The target was a bacterial DUF2283 domain-containing protein.

Target sequence: MEAIEYDYIEEADILEIFFERGEATGAVPVAEHVTLRFRREDGRPLSLILENFTYLVQAIEPGPRSFPLTREEWPPELEDSIIKMLTTPPVNQFLKVLTYQESPQAGQAIPIVYVTNSRRFEDILAPAA

Starting antibody Fv, numbered sequentially along each chain: VH: QVQLQESGPGLVAPSQSLSITCTVSGFSLTDKAVNWVRQPPGKGLEWLGMISQDGNTYYNSALKSRLSISKDNSKSQVFLKMNSLHTDDTARYYCARLKKNDFDYWGQGTTVTVSS VL: DIVLTQSPASLSASVGETVTITCRASGNRGMMWAWYQQKQGKSPQLLVYYAKILVDGVPSRFSGSGSGTQYSLKINSLQPDDFGSYYCQHEYFTYTFGGGTKLEIK

All structures and binding effects here, however plausible, were computed rather than measured.

## Candidate 1

VH Asp31Tyr was paired with VL Tyr50His. Asp31, in CDR-H1, had grazed target Glu23, while Tyr50, in CDR-L2, had hydrogen-bonded to target Glu16 and packed against Ile49. The variant was predicted to bind less tightly than the incumbent, the starting design. Both new residues made only glancing contact. Histidine was probably too short to replace the tyrosine hydroxyl.

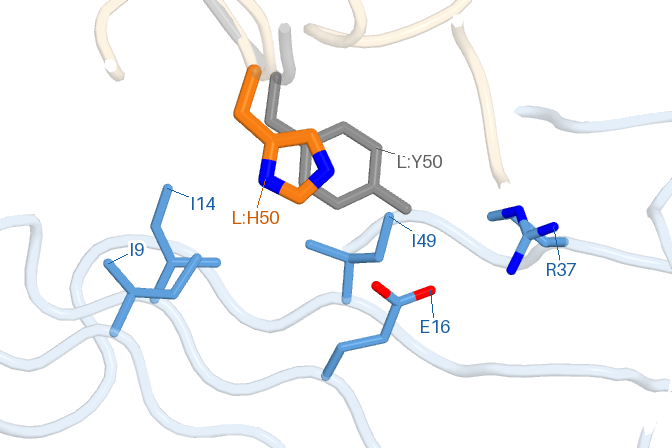
VL Tyr50His near target Glu16 and Ile49, with the old side chain gray, the new one orange and target residues blue. Each close-up shows one of several predicted models, with close polar atoms joined by dashes; the discussion ignores those that don't recur across predictions.

## Candidate 2

The substitutions were VH Gln53Ala and Asp54Glu with VL Tyr50Ile and Phe93Lys. Gln53 and Asp54, in CDR-H2, had bonded to target Glu23 and Arg39 respectively, and Tyr50 to Glu16. Phe93, in CDR-L3, had nestled among target Val28, Phe38, Pro75 and Leu78. The complex was expected to form far less readily, and no reliable pose emerged. Placing lysine's charge in that hydrophobic pocket was one plausible cause.

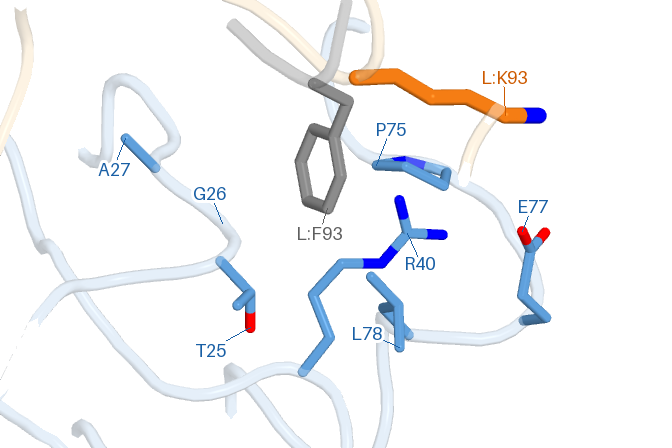
VL Phe93Lys, overlaid on the earlier pose, near target Arg40, Pro75 and Leu78.

## Candidate 3

VH Gln53Tyr accompanied VL Tyr92His. Gln53 had bonded to the backbone of target Glu23, and Tyr92 had covered target Ala27 to Pro29 and bonded to the Glu73 and Trp74 backbone. According to the model, binding was about unchanged. Tyr53 hydrogen-bonded to target Arg39, and new backbone bonds formed with Glu73 and Arg40, perhaps offsetting the sparse contact of His92.

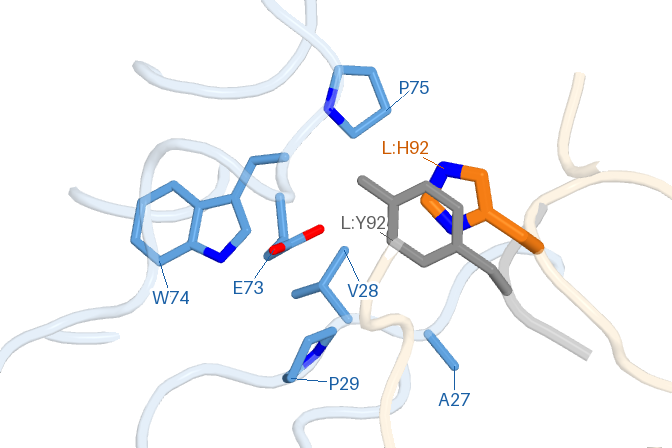
VL Tyr92His near target Ala27, Glu73 and Pro75.

## Candidate 4

VH Gln53Thr and Leu98Ile changed Gln53, which had bonded to target Glu23, and a CDR-H3 leucine that had merely brushed it. The predicted interaction was essentially unaffected. Thr53 bonded to Glu23 through its own backbone, and Ile98 made no lasting contact. Neither original side chain seemed essential.

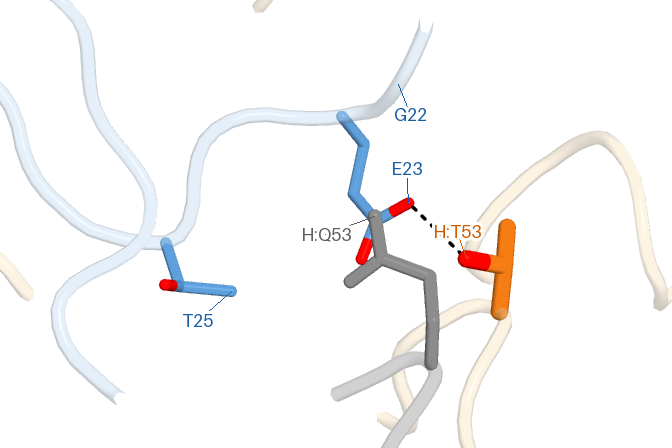
VH Gln53Thr near target Glu23 and Thr25.

## Candidate 5

VH Gln53His and Lys100His joined VL Met31Val and Met32Tyr. Both VH residues had bonded to target Glu23, while the CDR-L1 methionines had covered target Ile14, Thr35, Ile49 and Glu51. This variant was expected to bind less tightly than the incumbent. His53 still bonded to Glu23 and His100 reached target Glu16, but Val31 made little contact and Tyr32 none that persisted. The lost packing probably outweighed the polar gains.

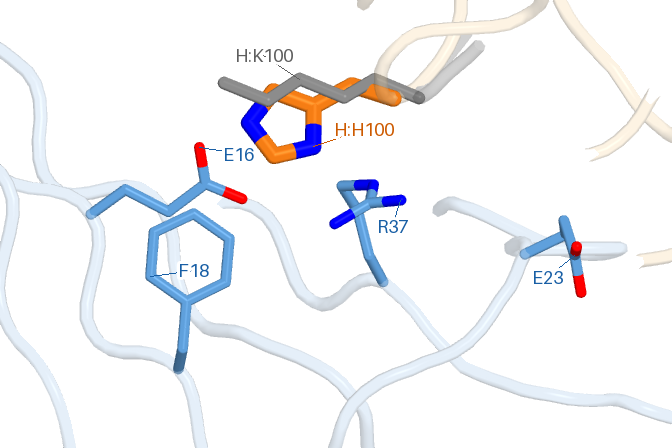
VH Lys100His near target Glu16, Phe18 and Arg37.

## Candidate 6

VH Lys100Tyr and VL Phe93Tyr replaced a residue whose backbone had bonded to target Glu23 and the ring in the pocket by target Leu78. The complex was predicted to form about as readily. Tyr100 kept the bond, which needed no particular side chain. Tyr93 packed only against target Pro75, but a new backbone bond to Arg40 may have compensated.

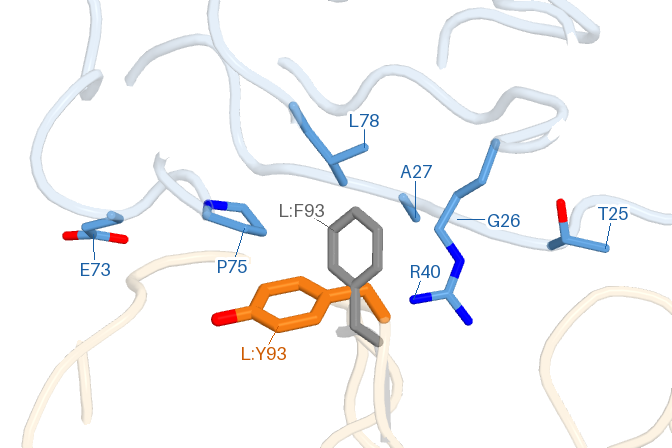
VL Phe93Tyr near target Arg40, Pro75 and Leu78.

## Candidate 7

VH Asp54Glu and Tyr58His came with VL Asn28Lys and Phe93Tyr. Asp54 had paired with target Arg39, Tyr58 had contacted Arg40 and Glu41, Asn28 had skimmed Glu73, and Phe93 had filled the target's pocket. In the model, binding stayed about level. Glu54 preserved the salt bridge, His58 bonded to target Arg40 and Glu41, and Lys28 engaged Glu73. These contacts may have balanced the reduced packing of Tyr93.

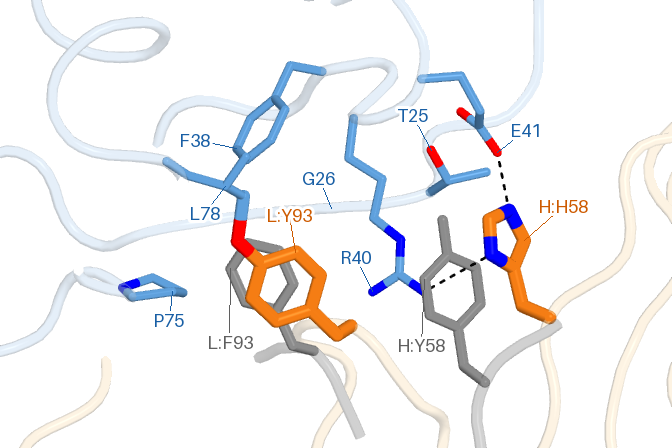
VL Phe93Tyr and VH Tyr58His near target Arg40, Glu41 and Pro75.

## Candidate 8

VL Met31Tyr and Tyr92Lys altered residues that had rested on target Ile14 and Ile49, and on Val28 and Pro29, respectively. The predicted interaction suffered greatly, leaving no dependable pose. A bulky ring and a charge may both have suited these nonpolar surfaces poorly.

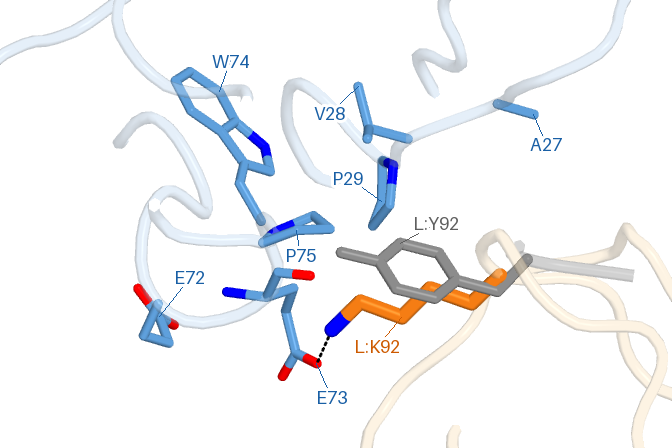
VL Tyr92Lys near target Val28, Pro29 and Glu73.

## Candidate 9

VL Tyr50Leu and Tyr92His removed the tyrosines that had bonded to target Glu16 and Glu73. The variant was predicted to bind less tightly than the incumbent. Leu50 only skirted the target's isoleucines, His92 made a backbone bond to target Gly26, and VL Met31 lost target Ile49. Since His92 had been tolerated in candidate 3, losing Tyr50 seemed the likelier cause.

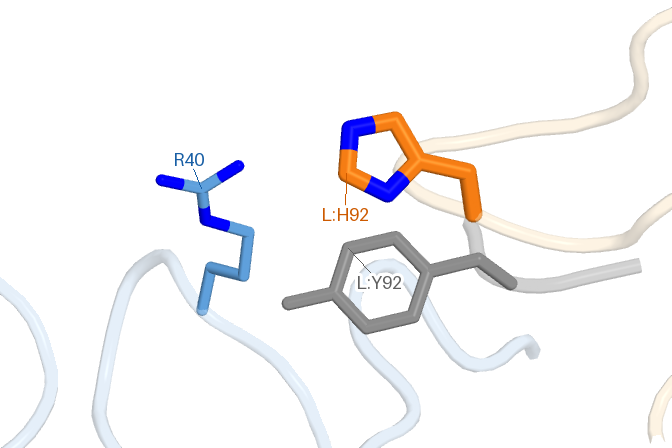
VL Tyr92His near target Arg40, with the old binder overlaid on the new pose.

## Candidate 10

VH Asp31Arg and Ser52Ile were combined with VL Arg29His and Met32Ser. The VH residues had made only light contact, whereas Arg29 had formed a salt bridge with target Glu73 and Met32 had covered Thr35 and Ile49. The complex was expected to form much less readily. Without a trustworthy pose the cause was unclear, though serine would offer little of methionine's packing.

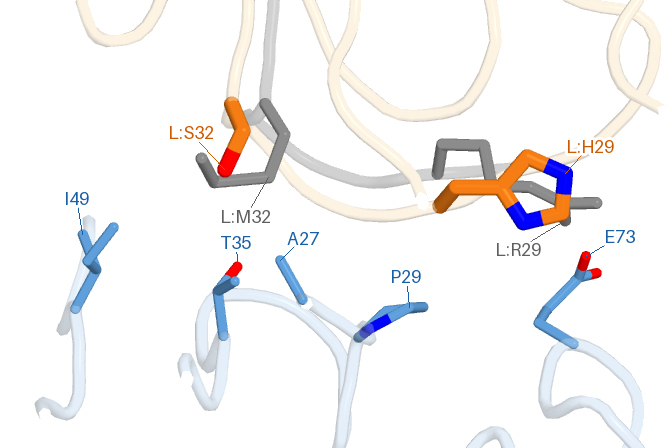
VL Arg29His and Met32Ser near target Thr35, Ile49 and Glu73.

## Candidate 11

This candidate carried VH Asp31Gln, Gln53Pro and Asp54Ser with VL Glu91Leu. Asp31 and Glu91 had been peripheral, while Gln53 and Asp54 had bonded to target Glu23 and Arg39. According to the model, binding decreased. Gln31 and Leu91 stayed peripheral, and both CDR-H2 bonds disappeared, probably because proline cannot donate a hydrogen bond and serine has no charge.

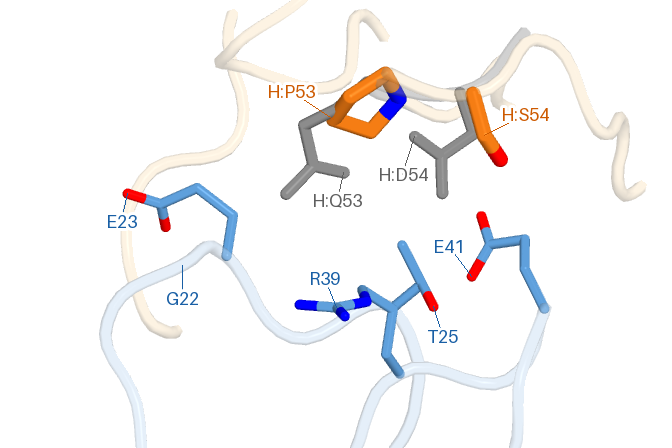
VH Gln53Pro and Asp54Ser near target Glu23 and Arg39.

## Candidate 12

VH Asp31Asn and Tyr58Glu changed a residue that had grazed target Glu23 and another that had lain against Arg40 and bonded to Glu41. The computed interaction was about the same. Asn31 remained marginal, while Glu58 formed a salt bridge with target Arg40, apparently an even trade for the lost hydrogen bond.

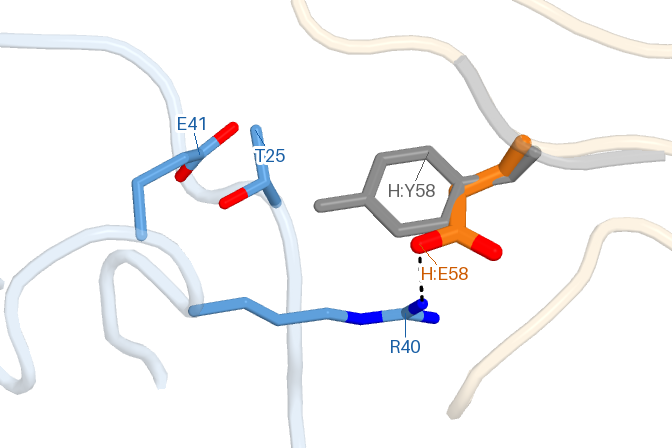
VH Tyr58Glu near target Arg40 and Glu41.

## Candidate 13

VL Tyr50Pro and Ile53His replaced the partner of target Glu16 and a residue that had packed against target Ile9 and Ile14. The variant was expected to bind far less tightly than the incumbent and had no convincing pose. Proline may have distorted CDR-L2, and histidine was probably too polar for the isoleucine patch.

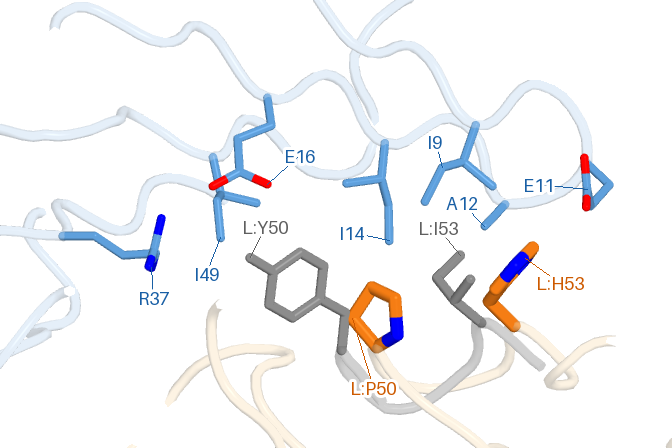
VL Tyr50Pro and Ile53His near target Ile9, Ile14 and Glu16.

## Candidate 14

VH Leu98Ile accompanied VL Arg29Ile, Gly30Asn and Phe93Leu. Leu98 and Gly30 had made little or no contact, Arg29 had paired with target Glu73, and Phe93 had occupied the target's pocket. The complex was predicted to form more readily, and this candidate became the incumbent with all four substitutions.

Asn30 packed against target Pro29 and hydrogen-bonded to Thr35 and the backbone of Ala31 and Val34. Leu93 retained target Pro75 and Leu78, while neither new isoleucine made steady contact. The amide of Asn30, able to both donate and accept hydrogen bonds, plausibly outweighed the lost salt bridge, although it was not tested alone.

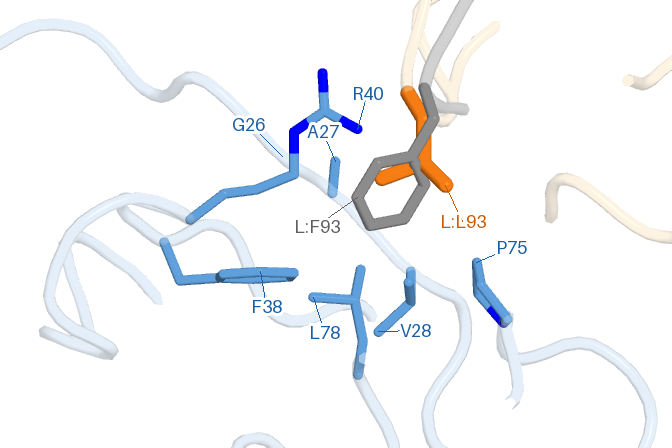
VL Phe93Leu near target Arg40, Pro75 and Leu78.

## Candidate 15

VL Lys52Trp and Leu93Ile were made next. Lys52 had bonded to the backbone of target Ala12 and lain against Ile14, and Leu93 had reached target Leu78. In the model, binding decreased. Trp52 lost the hydrogen bond, both it and VL Ile53 lacked packing on target Ile14, and Ile93 gained Val28 but missed Leu78. Poorer shape matching at either site could have been responsible.

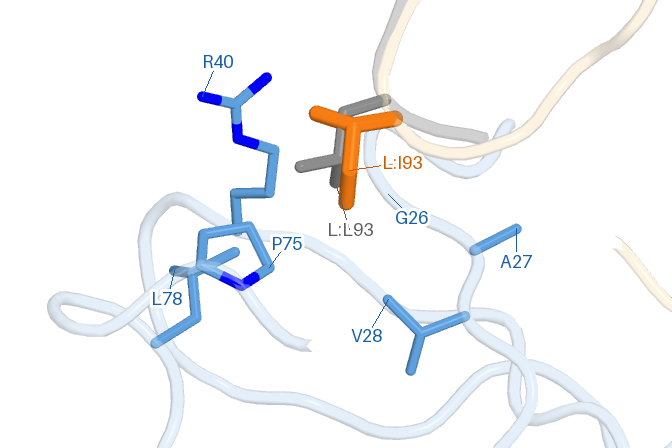
VL Leu93Ile near target Val28, Pro75 and Leu78.

## Candidate 16

VH Ser52Arg joined VL Asn30Gly, Lys52Arg and Tyr92Gly. Ser52 had brushed target Glu41, Asn30 had bonded around Thr35, Lys52 had held Ala12, and Tyr92 had covered Ala27 to Pro29. The predicted interaction suffered badly. Both arginines found target glutamates, but VH Arg52 sat near the like charge of target Arg39, which lost its salt bridge to VH Asp54. The glycines also gave up the Asn30 bonds and Tyr92 packing, probably adding to the cost.

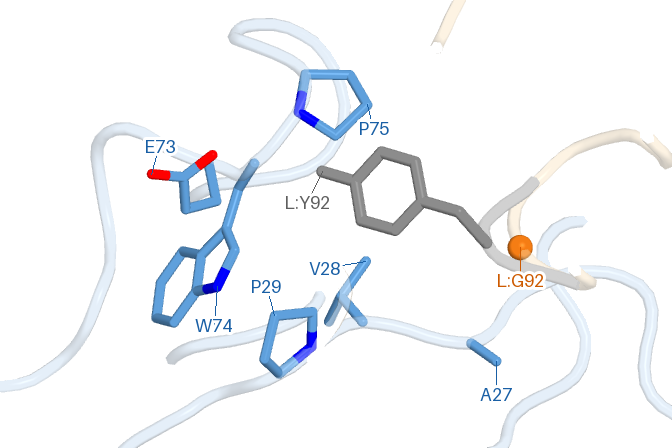
VL Tyr92Gly near target Ala27, Val28 and Pro29.

## Candidate 17

VL Met31Val and Met32Leu replaced methionines that, in the incumbent, had touched target Ile49 and Glu51, and Thr35, respectively. The variant was predicted to bind more tightly and became the incumbent. Val31 added target Thr35, Leu32 added Ala27 and Val28, and VL Leu93 also reached Val28. Compact branched side chains seemed to fit these strands well. Val31 had made little contact in candidate 5, so its fit probably depended on its neighbors.

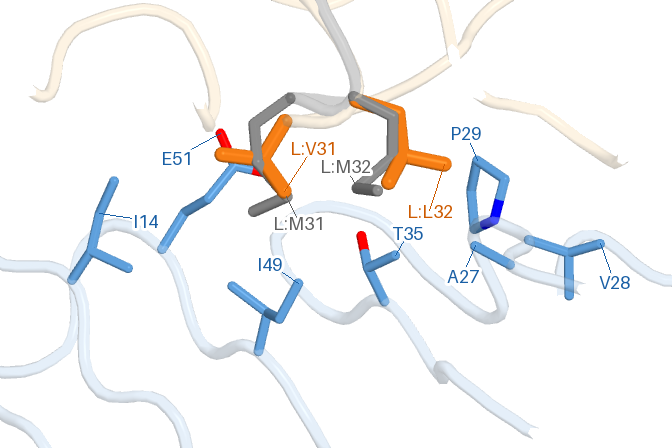
VL Met31Val and Met32Leu near target Val28, Thr35 and Ile49.

## What the predictions favored

Candidate 17 was the best overall, with a confidently modelled interface and far better predicted binding than the start. It carried VH Leu98Ile and VL Arg29Ile, Gly30Asn, Met31Val, Met32Leu and Phe93Leu.

Final sequence: VH: QVQLQESGPGLVAPSQSLSITCTVSGFSLTDKAVNWVRQPPGKGLEWLGMISQDGNTYYNSALKSRLSISKDNSKSQVFLKMNSLHTDDTARYYCARIKKNDFDYWGQGTTVTVSS VL: DIVLTQSPASLSASVGETVTITCRASGNINVLWAWYQQKQGKSPQLLVYYAKILVDGVPSRFSGSGSGTQYSLKINSLQPDDFGSYYCQHEYLTYTFGGGTKLEIK

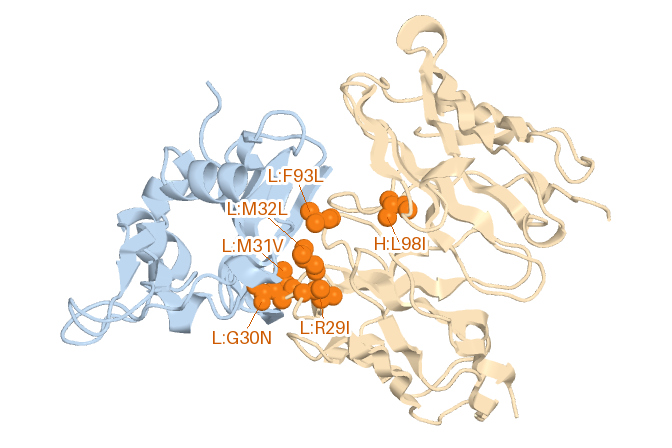
The final complex, with the target pale blue, the binder pale orange and the changed side chains as orange spheres.

VL carried most of the interface. The predictions favored a hydrogen-bonding asparagine at VL 30, compact aliphatic residues at VL 31 and 32 against target Val28, Thr35 and Ile49, and leucine at VL 93 by target Pro75 and Leu78. They also favored keeping VL Tyr50 for target Glu16, VL Lys52 and Ile53 along target Ala12 and Ile14, and a ring at VL 92.

VH supplied a more tolerant polar edge, where the models favored an acid at 54 for target Arg39 and residues at 53 and 58 able to bond with target Glu23, Arg40 or Glu41.

Substitutions to avoid, though all were tested in combinations, included replacements of VL Tyr50, tyrosine at VL 31 or 32, lysine at VL 92 or 93, proline in either CDR2 loop, and positive charge beside target Arg39.